# Mutation by Mutation: A Minibinder Against a HicB-like Antitoxin

Target, a HicB-like antitoxin domain-containing protein from Alphaproteobacteria: MDKETRRYVAVIMKEPDAPYLATVPDLGAMFTLGDTAEEAKANLPDAIETYLDGMGTDGRSLPEPRSRKAVLAHIEEPVVEDYVIEIDVAPETEPSLTNRNSFRR
Starting minibinder, 73 residues: SEIVKELQKKIKEAIAILESFIKEFPPEVDPENLNSYISQYENIDEFVDEKELTYILRTLELIVRVFREALFN

Predicted starting complex, target first:
């Protein structure tokens, strides 16, 4: 309760003849792949950690989270699952990763 | 075959698009992950299985969509 928490929408995408892809659209161009949705979700924290490291190195602040509706507006067709991932932000320190499931489709 | 060559051509085009996106992003964001992924297909002309090439192309198309959204969001 002592830290600010930002809630980002993560999405799992799938198309025929392709692997599952997991990404957090508001965190820019990151992705991970998996043979199952569960594998892609399990691999996503490493991609987020890489983004957070780069953000800290560049001195960039965390992007403003968009609503679920806004995130899905341009990519809804291939999305098979979306969920909330939480990033804890402390002033003057590096953000940390916290995962929380808040809803599903 | 002509289908295989067309798939190889489309894969080369997708990789070129992704390489152009890497130049637009800060190097630390995700350059090693994307570069590592596309380097697997450096010699795409050696891949001749139509199902395998289709899988590669469809995967690259998803990745292109992610990067386009990130650039124009």
């Amino acid at each position: 309760m002592d830290k600010e928490t930002r809630r980002y929408v993560a999405v799992i995408m799938k198309e025929p003849d392709a692997p599952y892809l997991a990404t957090v659209p508001d965190l820019g161009a990151m992705f991970t792949l998996g043979d199952t949705a569960e594998e892609a979700k399990a691999n996503l924290p490493d991609a987020i950690e890489t983004y957070l490291d780069g953000m800290g190195t560049d001195g960039r602040s965390l992007p403003e989270p968009r609503s679920r509706k806004a995130v899905l507006a341009h990519i809804e067709e291939p999305v098979v699952e979306d969920y909330v991932i939480e990033i804890d932000v402390a002033p003057e320190t590096e953000p940390s990763l916290t995962n929380r499931n808040s809803f599903r489709r | 075959s002509e289908i295989v060559k067309e798939l190889q051509k489309k894969i080369k085009e997708a990789i070129a698009i992704l390489e152009s996106f890497i130049k637009e992003f800060p190097p630390e964001v995700d350059p090693e992950n994307l570069n590592s992924y596309i380097s697997q297909y450096e010699n795409i002309d050696e891949f001749v299985d139509e199902k395998e090439l289709t899988y590669i192309l469809r995967t690259l198309e998803l990745i292109v969509r992610v990067f386009r959204e990130a650039l124009f969001n």

HicB antitoxins are best known for neutralizing their partner toxins, the HicA proteins. Every structure and outcome here is computed: nothing was measured in a lab, and each effect was called from how a structure prediction model scored the interface.

The target's site mixes greasy and charged ground. Its Phe31, Leu33, Leu21 and Ala29 offer nonpolar surface, while Glu15, Asp17, Glu76 and Glu77 bring negative charge. The starting binder meets this mostly with its third helix. There, Ile63 and Phe67 pack on the target's Phe31, Val66 packs on Met13, Leu21 and Thr23, and Tyr55 covers Asp17, Ala18 and Pro19. Arg58 and Arg65 form salt bridges with the target's Glu15. The second helix adds Asn33, Leu34 and Tyr37 around Phe31 and Leu33. This starting design is the first reference.

1. The first design carries S36A, on the binder's second helix. Ser36 has no steady contact with the target. Predicted binding is essentially unchanged, and the reference stays as it was. Ala36 makes no steady contact either, which probably explains the flat result, although the binder's Leu62 now also packs on the target's Met13.

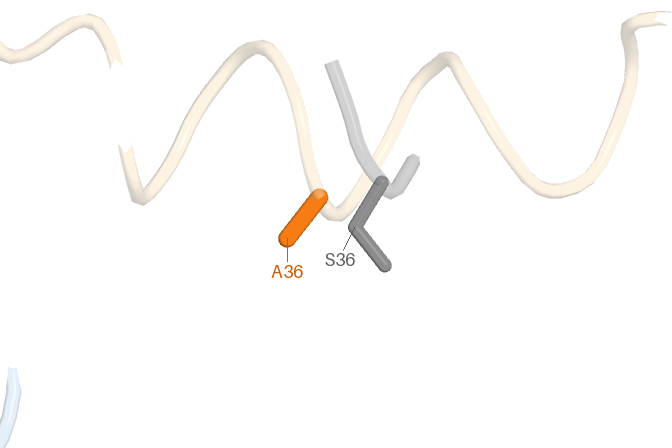
Close-up of S36A, with the old side chain in gray and the new one in orange; no target residue, which would be blue, is close enough to be drawn. Dashes in these pictures mark polar contacts in a single prediction; the description keeps to bonds found in a majority of the models.

2. The next design combines V29I + N33R. In the reference, the loop residue Val29 only grazes the target, while the side chain of Asn33, on helix 2, hydrogen-bonds to the backbone of the target's Phe31. Predicted binding is improved, and this double mutant becomes the new reference. Ile29 now packs on the target's Ala29, and Arg33 gives up the hydrogen bond but packs on Ala47. Elsewhere, the binder's Arg65 adds a salt bridge with Glu77. Both new side chains are larger, which may help them reach the target, but this design cannot divide the credit between them.

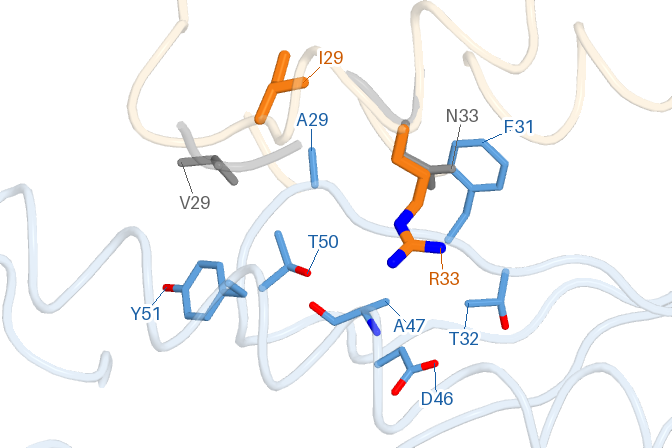
Close-up of V29I and N33R near the target's Ala29, Phe31, Thr32, Asp46, Ala47, Thr50 and Tyr51.

3. P27E changes a loop residue of the binder. Pro27 packs on the target's Arg60 and also holds it through a backbone hydrogen bond. The mutation is predicted to stabilize the complex, and P27E joins the reference. The backbone hydrogen bond remains while the packing is lost. The likely gain is electrostatic, since a negative side chain now sits near a positive arginine, though no salt bridge is seen.

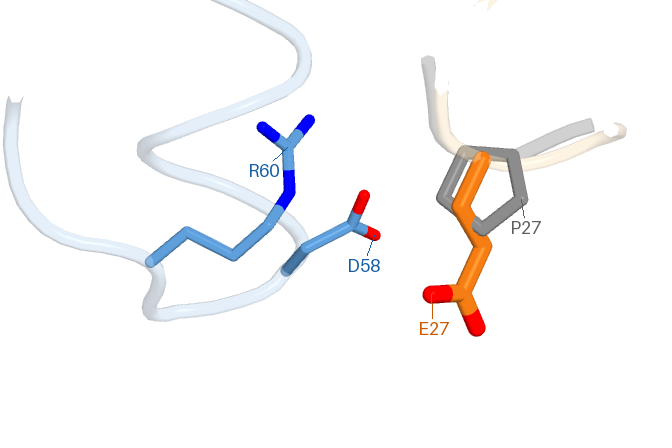
Close-up of P27E beside the target's Asp58 and Arg60.

4. L71Y sits near the end of the binder's third helix, where Leu71 packs on the target's Ala29. The mutation is predicted to be severely damaging, so the reference does not change. Tyr71 still packs on Ala29, but two neighbors lose contacts: Val66 no longer packs on Thr23, nor Glu69 on His74. A plausible reading is that the bulkier ring fits poorly here and disturbs the helix's seating.

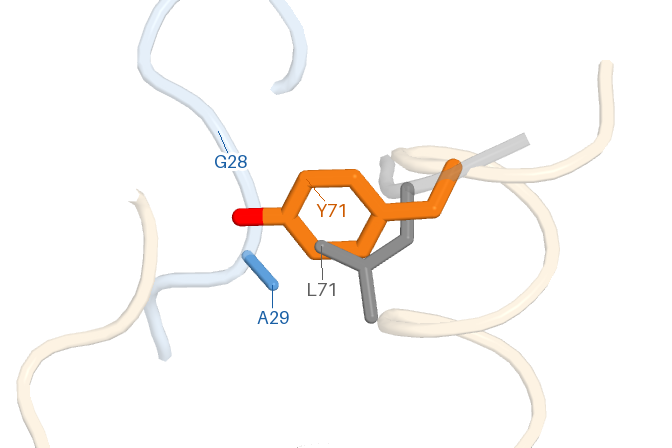
Close-up of L71Y at the target's Gly28 and Ala29.

5. F67H replaces an aromatic residue in the middle of the third helix's contact face. Phe67 packs on the target's Ala29, Met30 and Phe31. The new design scores below the reference, which is kept. The side chain of His67 does gain a hydrogen bond to the backbone of Ala29, and it still packs on Ala29 and Phe31, but it loses Met30. The smaller, more polar ring is probably a poorer match for this greasy surface.

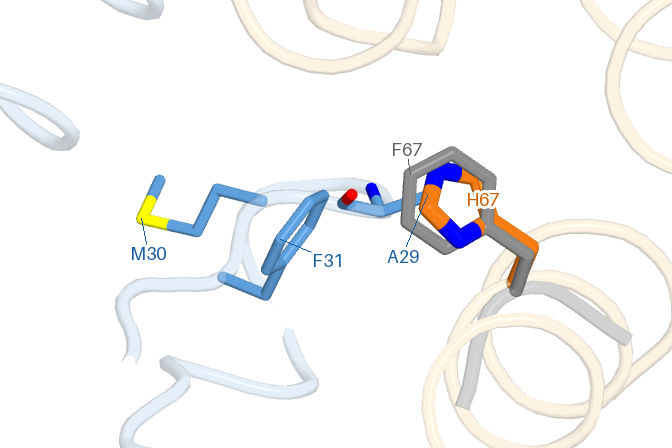
Close-up of F67H against the target's Ala29, Met30 and Phe31.

6. R33N returns position 33 to its original residue while leaving Ile29 in place. In the reference, Arg33 packs on the target's Ala47. Predicted binding is weaker, and Arg33 stays. Asn33 makes only slight contact with Met30 and Phe31, and does not recover the hydrogen bond seen in the starting design. This isolates the arginine and suggests that it contributes to the earlier gain, perhaps because the shorter asparagine cannot reach as far.

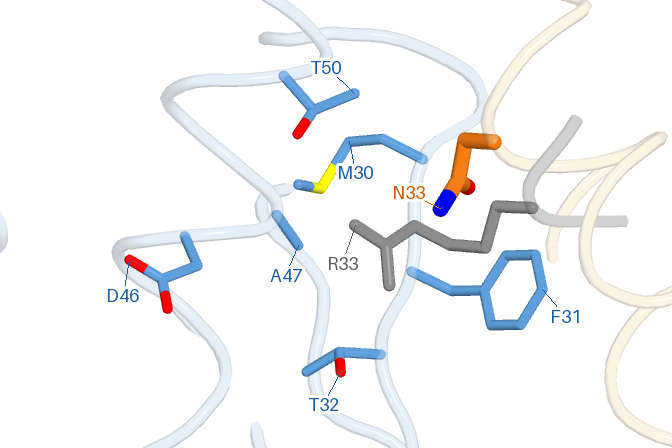
Close-up of R33N near the target's Met30, Phe31, Thr32, Asp46, Ala47 and Thr50.

7. V48D introduces a negative charge in a binder loop. Val48 has no steady contact with the target. The mutation is predicted to be tolerated, with no real change, and the reference stands. Asp48 touches nothing steadily either, so the side chain probably lies too far from the target to matter much. Glu69's packing on His74 disappears in this model, without a clear effect on the outcome.

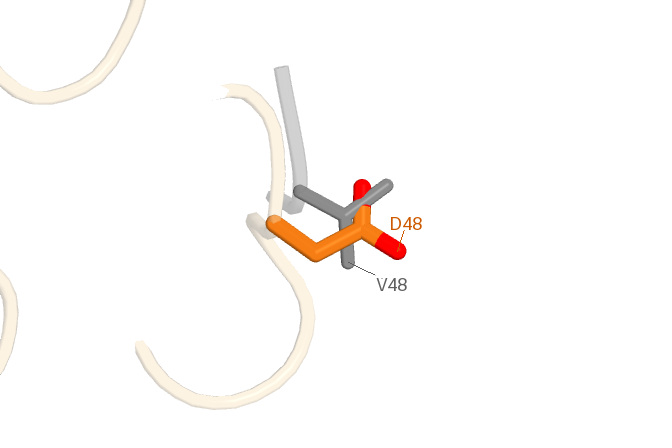
Close-up of V48D, where no target residue is close enough to be drawn.

8. E27D shortens the loop's acidic side chain but keeps its charge. Glu27 holds the target's Arg60 through a backbone hydrogen bond. Predicted binding stays level, and Glu27 is retained. Asp27 keeps the backbone hydrogen bond, though its charge now lies close to the target's like-charged Asp58. Keeping a negative charge near Arg60 may be why the swap makes so little difference.

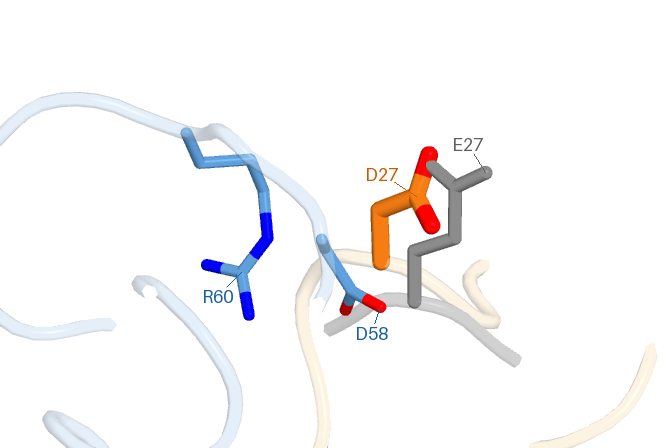
Close-up of E27D beside the target's Asp58 and Arg60.

9. Y55A trims a large aromatic side chain at the start of the binder's third helix. Tyr55 packs on the target's Asp17, Ala18 and Pro19. The mutation is predicted to destabilize the complex, and the reference holds. Ala55 has only faint contact with Asp17 and Ala18. The side chain of Arg58 picks up a hydrogen bond to the backbone of Pro16, yet this does not make up the difference. Loss of the broad tyrosine surface is the likely cause.

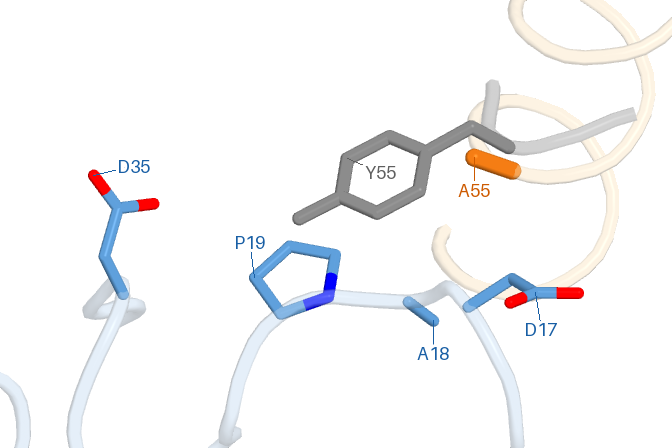
Close-up of Y55A near the target's Asp17, Ala18, Pro19 and Asp35.

10. L71Q puts a polar side chain where Leu71 packs on the target's Ala29. Predicted binding is reduced, and Leu71 remains in the reference. Gln71 packs on Arg66 instead, while the binder's Phe72 takes up contact with Ala29. Val66, Glu69 and Ala70 each lose a contact. The likely problem is that a polar group replaces a nonpolar one beside Ala29.

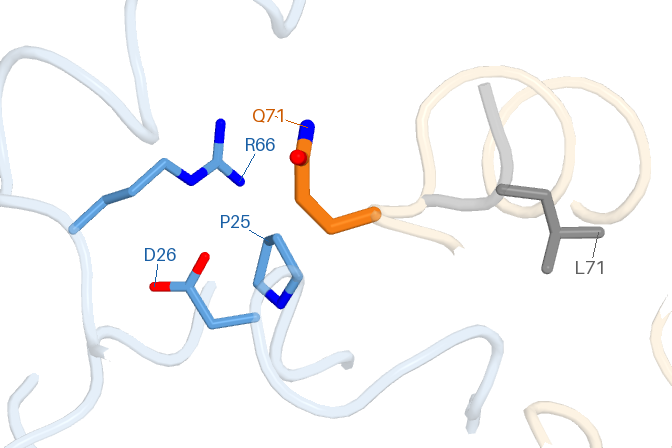
Close-up of L71Q near the target's Pro25, Asp26 and Arg66, with the old binder laid onto the new pose.

11. T59S removes just a methyl group from a residue on the third helix. Thr59 packs on the target's Pro19 and Leu33. The mutant scores below the reference, which is unchanged. Ser59 keeps Pro19 but loses Leu33, while Arg58 gains packing on Ala18. The missing methyl probably costs useful nonpolar contact.

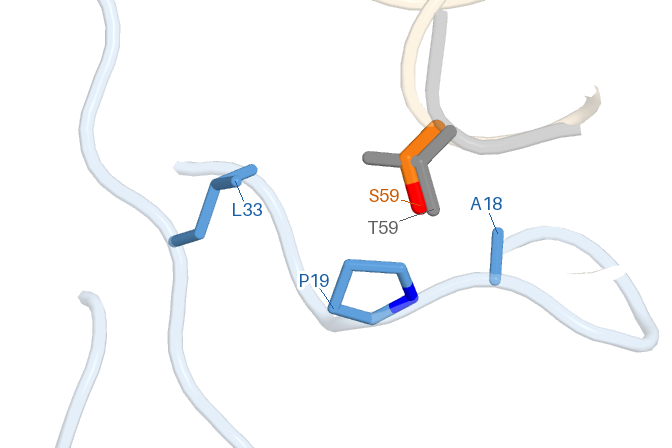
Close-up of T59S at the target's Ala18, Pro19 and Leu33.

12. I63R places a long, charged side chain at the center of the third helix. Ile63 packs on the target's Phe31. The mutation is predicted to be strongly destabilizing, and the reference keeps Ile63. The model no longer places the binder with confidence, so new contacts cannot be read from it. A charge set against greasy Phe31 is the likely culprit.

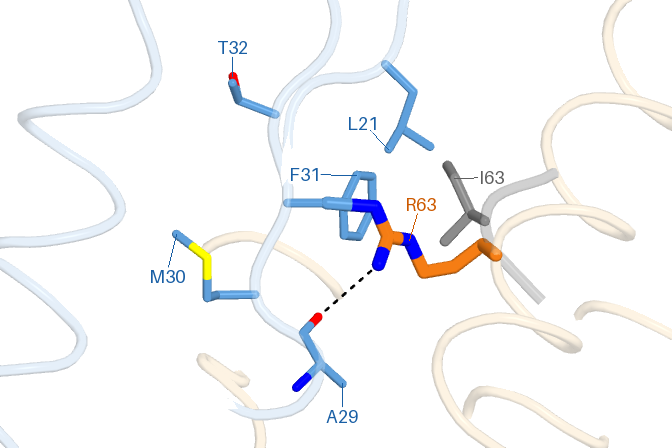
Close-up of I63R near the target's Leu21, Ala29, Met30, Phe31 and Thr32.

13. This design pairs E28K + Y37H. Glu28, in the loop, barely reaches the target's Ala29, whereas Tyr37, on helix 2, packs on Phe31 and Leu33. Predicted binding is about the same, and neither mutation is carried forward. Lys28 forms a backbone hydrogen bond to Tyr51, while His37 has only weak contact with Phe31 and Leu33. A gain at one position may offset a loss at the other, but the pair cannot show whether it does.

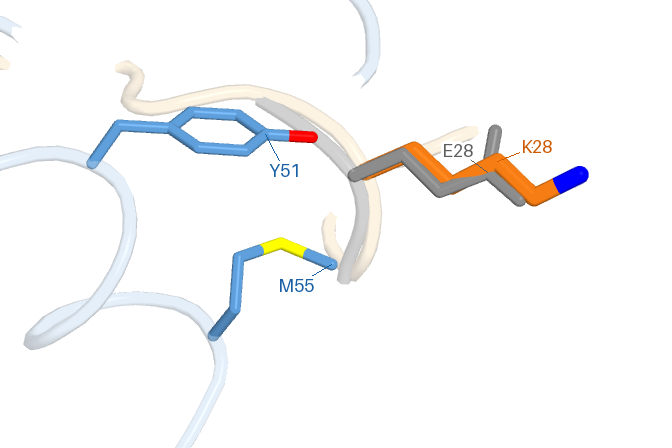
Close-up of E28K near the target's Tyr51 and Met55.

14. E69R reverses a charge on the third helix. Glu69 packs on the target's His74. Predicted binding is stronger, and the arginine enters the reference. Arg69 still packs on His74, adds packing on Ile75, hydrogen-bonds through its side chain to the backbone of His74, and forms a salt bridge with Glu77. Replacing a negative charge with a positive one near this acidic stretch is the probable source of the gain.

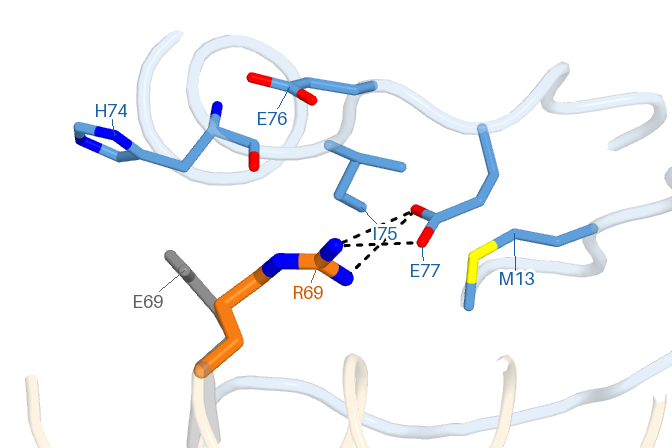
Close-up of E69R near the target's Met13, His74, Ile75, Glu76 and Glu77.

15. N73Q lengthens the binder's last residue, Asn73, which has no steady contact with the target. The mutation is predicted to be neutral, and the reference is kept. Gln73 touches Arg66 and His74 only lightly, which fits the small effect.

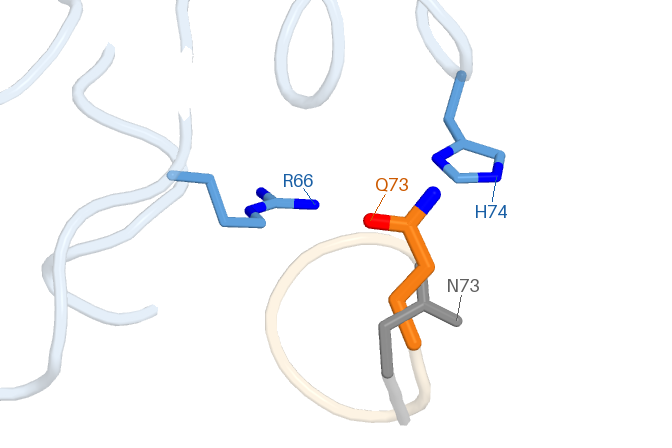
Close-up of N73Q near the target's Arg66 and His74.

16. N35E + N73Q joins a helix 2 mutation to the same change at the binder's end. Neither Asn35 nor Asn73 steadily contacts the target. Predicted binding does not move appreciably, and the reference remains. Glu35 stays clear of the target and Gln73 merely brushes Arg66, so little change is expected from either.

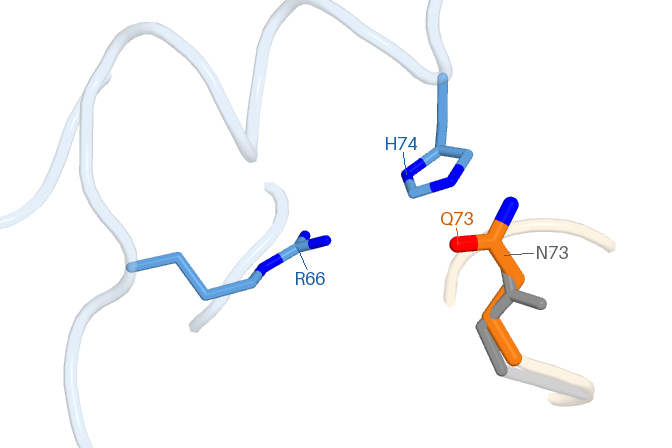
Close-up of N73Q, from the design that also carries N35E, near the target's Arg66 and His74.

17. K23E + N73Q reverses a charge on the binder's first helix and again lengthens its last residue. Lys23 and Asn73 both lack steady target contacts. The combination scores level with the reference, which stays in place. Glu23 remains out of contact, and Gln73 makes only passing contact with Pro25 and Arg66.

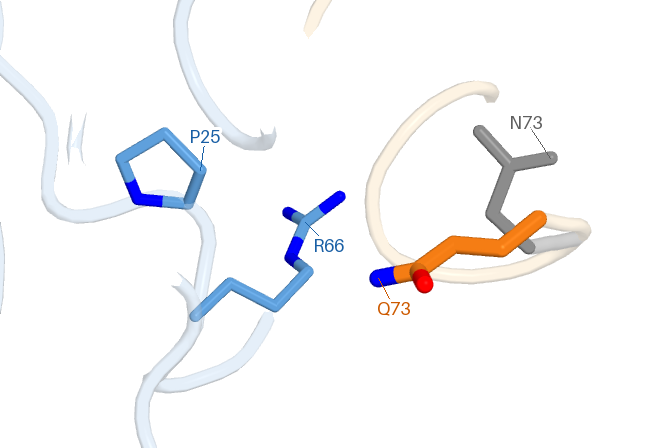
Close-up of N73Q, from the design that also carries K23E, near the target's Pro25 and Arg66.

18. R33Y + R58T replaces two arginines. Arg33 packs on the target's Ala47, while Arg58 packs on Asp17 and forms a salt bridge with it. Predicted binding is roughly unchanged, and the reference keeps both arginines. Tyr33 packs on Phe31 and its side chain hydrogen-bonds to that residue's backbone. Thr58 packs on Asp17 and Ala18 but cannot form a salt bridge. The new contacts at 33 may compensate for the lost charge pair, though the two effects cannot be separated.

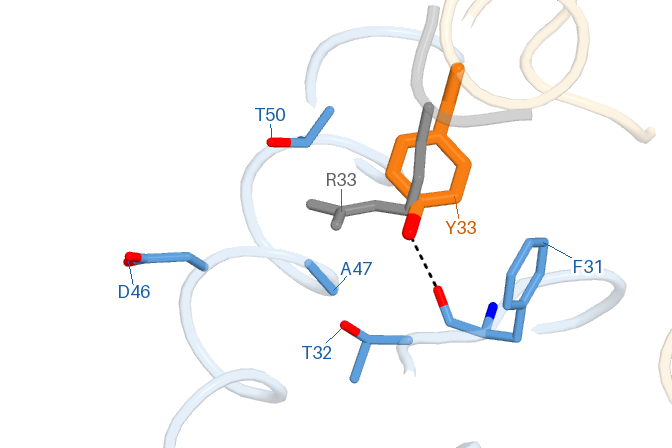
Close-up of R33Y near the target's Phe31, Thr32, Asp46, Ala47 and Thr50.

The overall best is therefore the reference set by E69R, which carries P27E + V29I + N33R + E69R. Its predicted binding is far stronger than that of the starting design, and its interface is modelled with confidence.

Final design: SEIVKELQKKIKEAIAILESFIKEFPEEIDPERLNSYISQYENIDEFVDEKELTYILRTLELIVRVFRRALFN

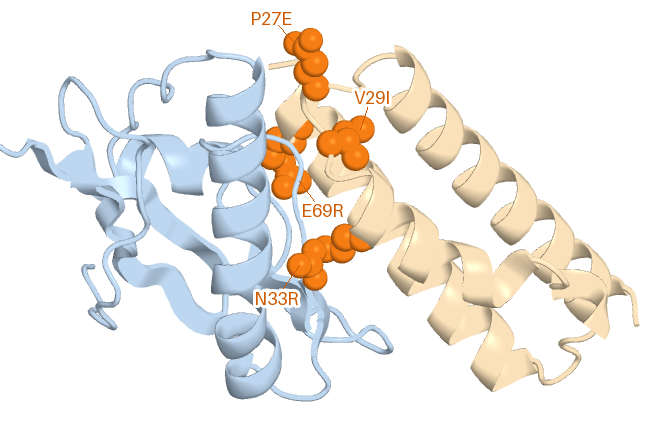
The whole final complex, with the target in pale blue, the binder in pale orange, and the mutated side chains at positions 27, 29, 33 and 69 as orange spheres.

What does this target want from a binder? The predictions favor a nonpolar core on the third helix. Ile63 and Phe67 should stay greasy against the target's Phe31 and its neighbors, and Leu71 should stay both nonpolar and modest in size beside Ala29. A charge at 63 or extra bulk at 71 looks especially costly. Tyr55 appears to earn its place through its broad surface over Asp17, Ala18 and Pro19, and even the methyl group of Thr59 seems worth keeping.

Around that core, the predictions favor charges that complement the target. Arginine at 69 suits the stretch near Glu77, and a negative residue at 27, either glutamate or aspartate, suits the surroundings of Arg60. At 33, arginine is preferred to asparagine. Tyrosine may also serve there, but it was tried only alongside R58T, so that remains open, as does the need for Arg58 itself. Ile29 arrived together with Arg33, and its own share is unknown. The separate effects of E28K and Y37H are equally unresolved.

Positions 36, 48 and 73 tolerate the changes tried, and 35 and 23 appear to as well, though each was tested only together with N73Q. They lie outside the steady contacts, so they offer freedom but little predicted leverage. The modelled gains come instead from residues that meet the target, with side chains matched to the surface in front of them.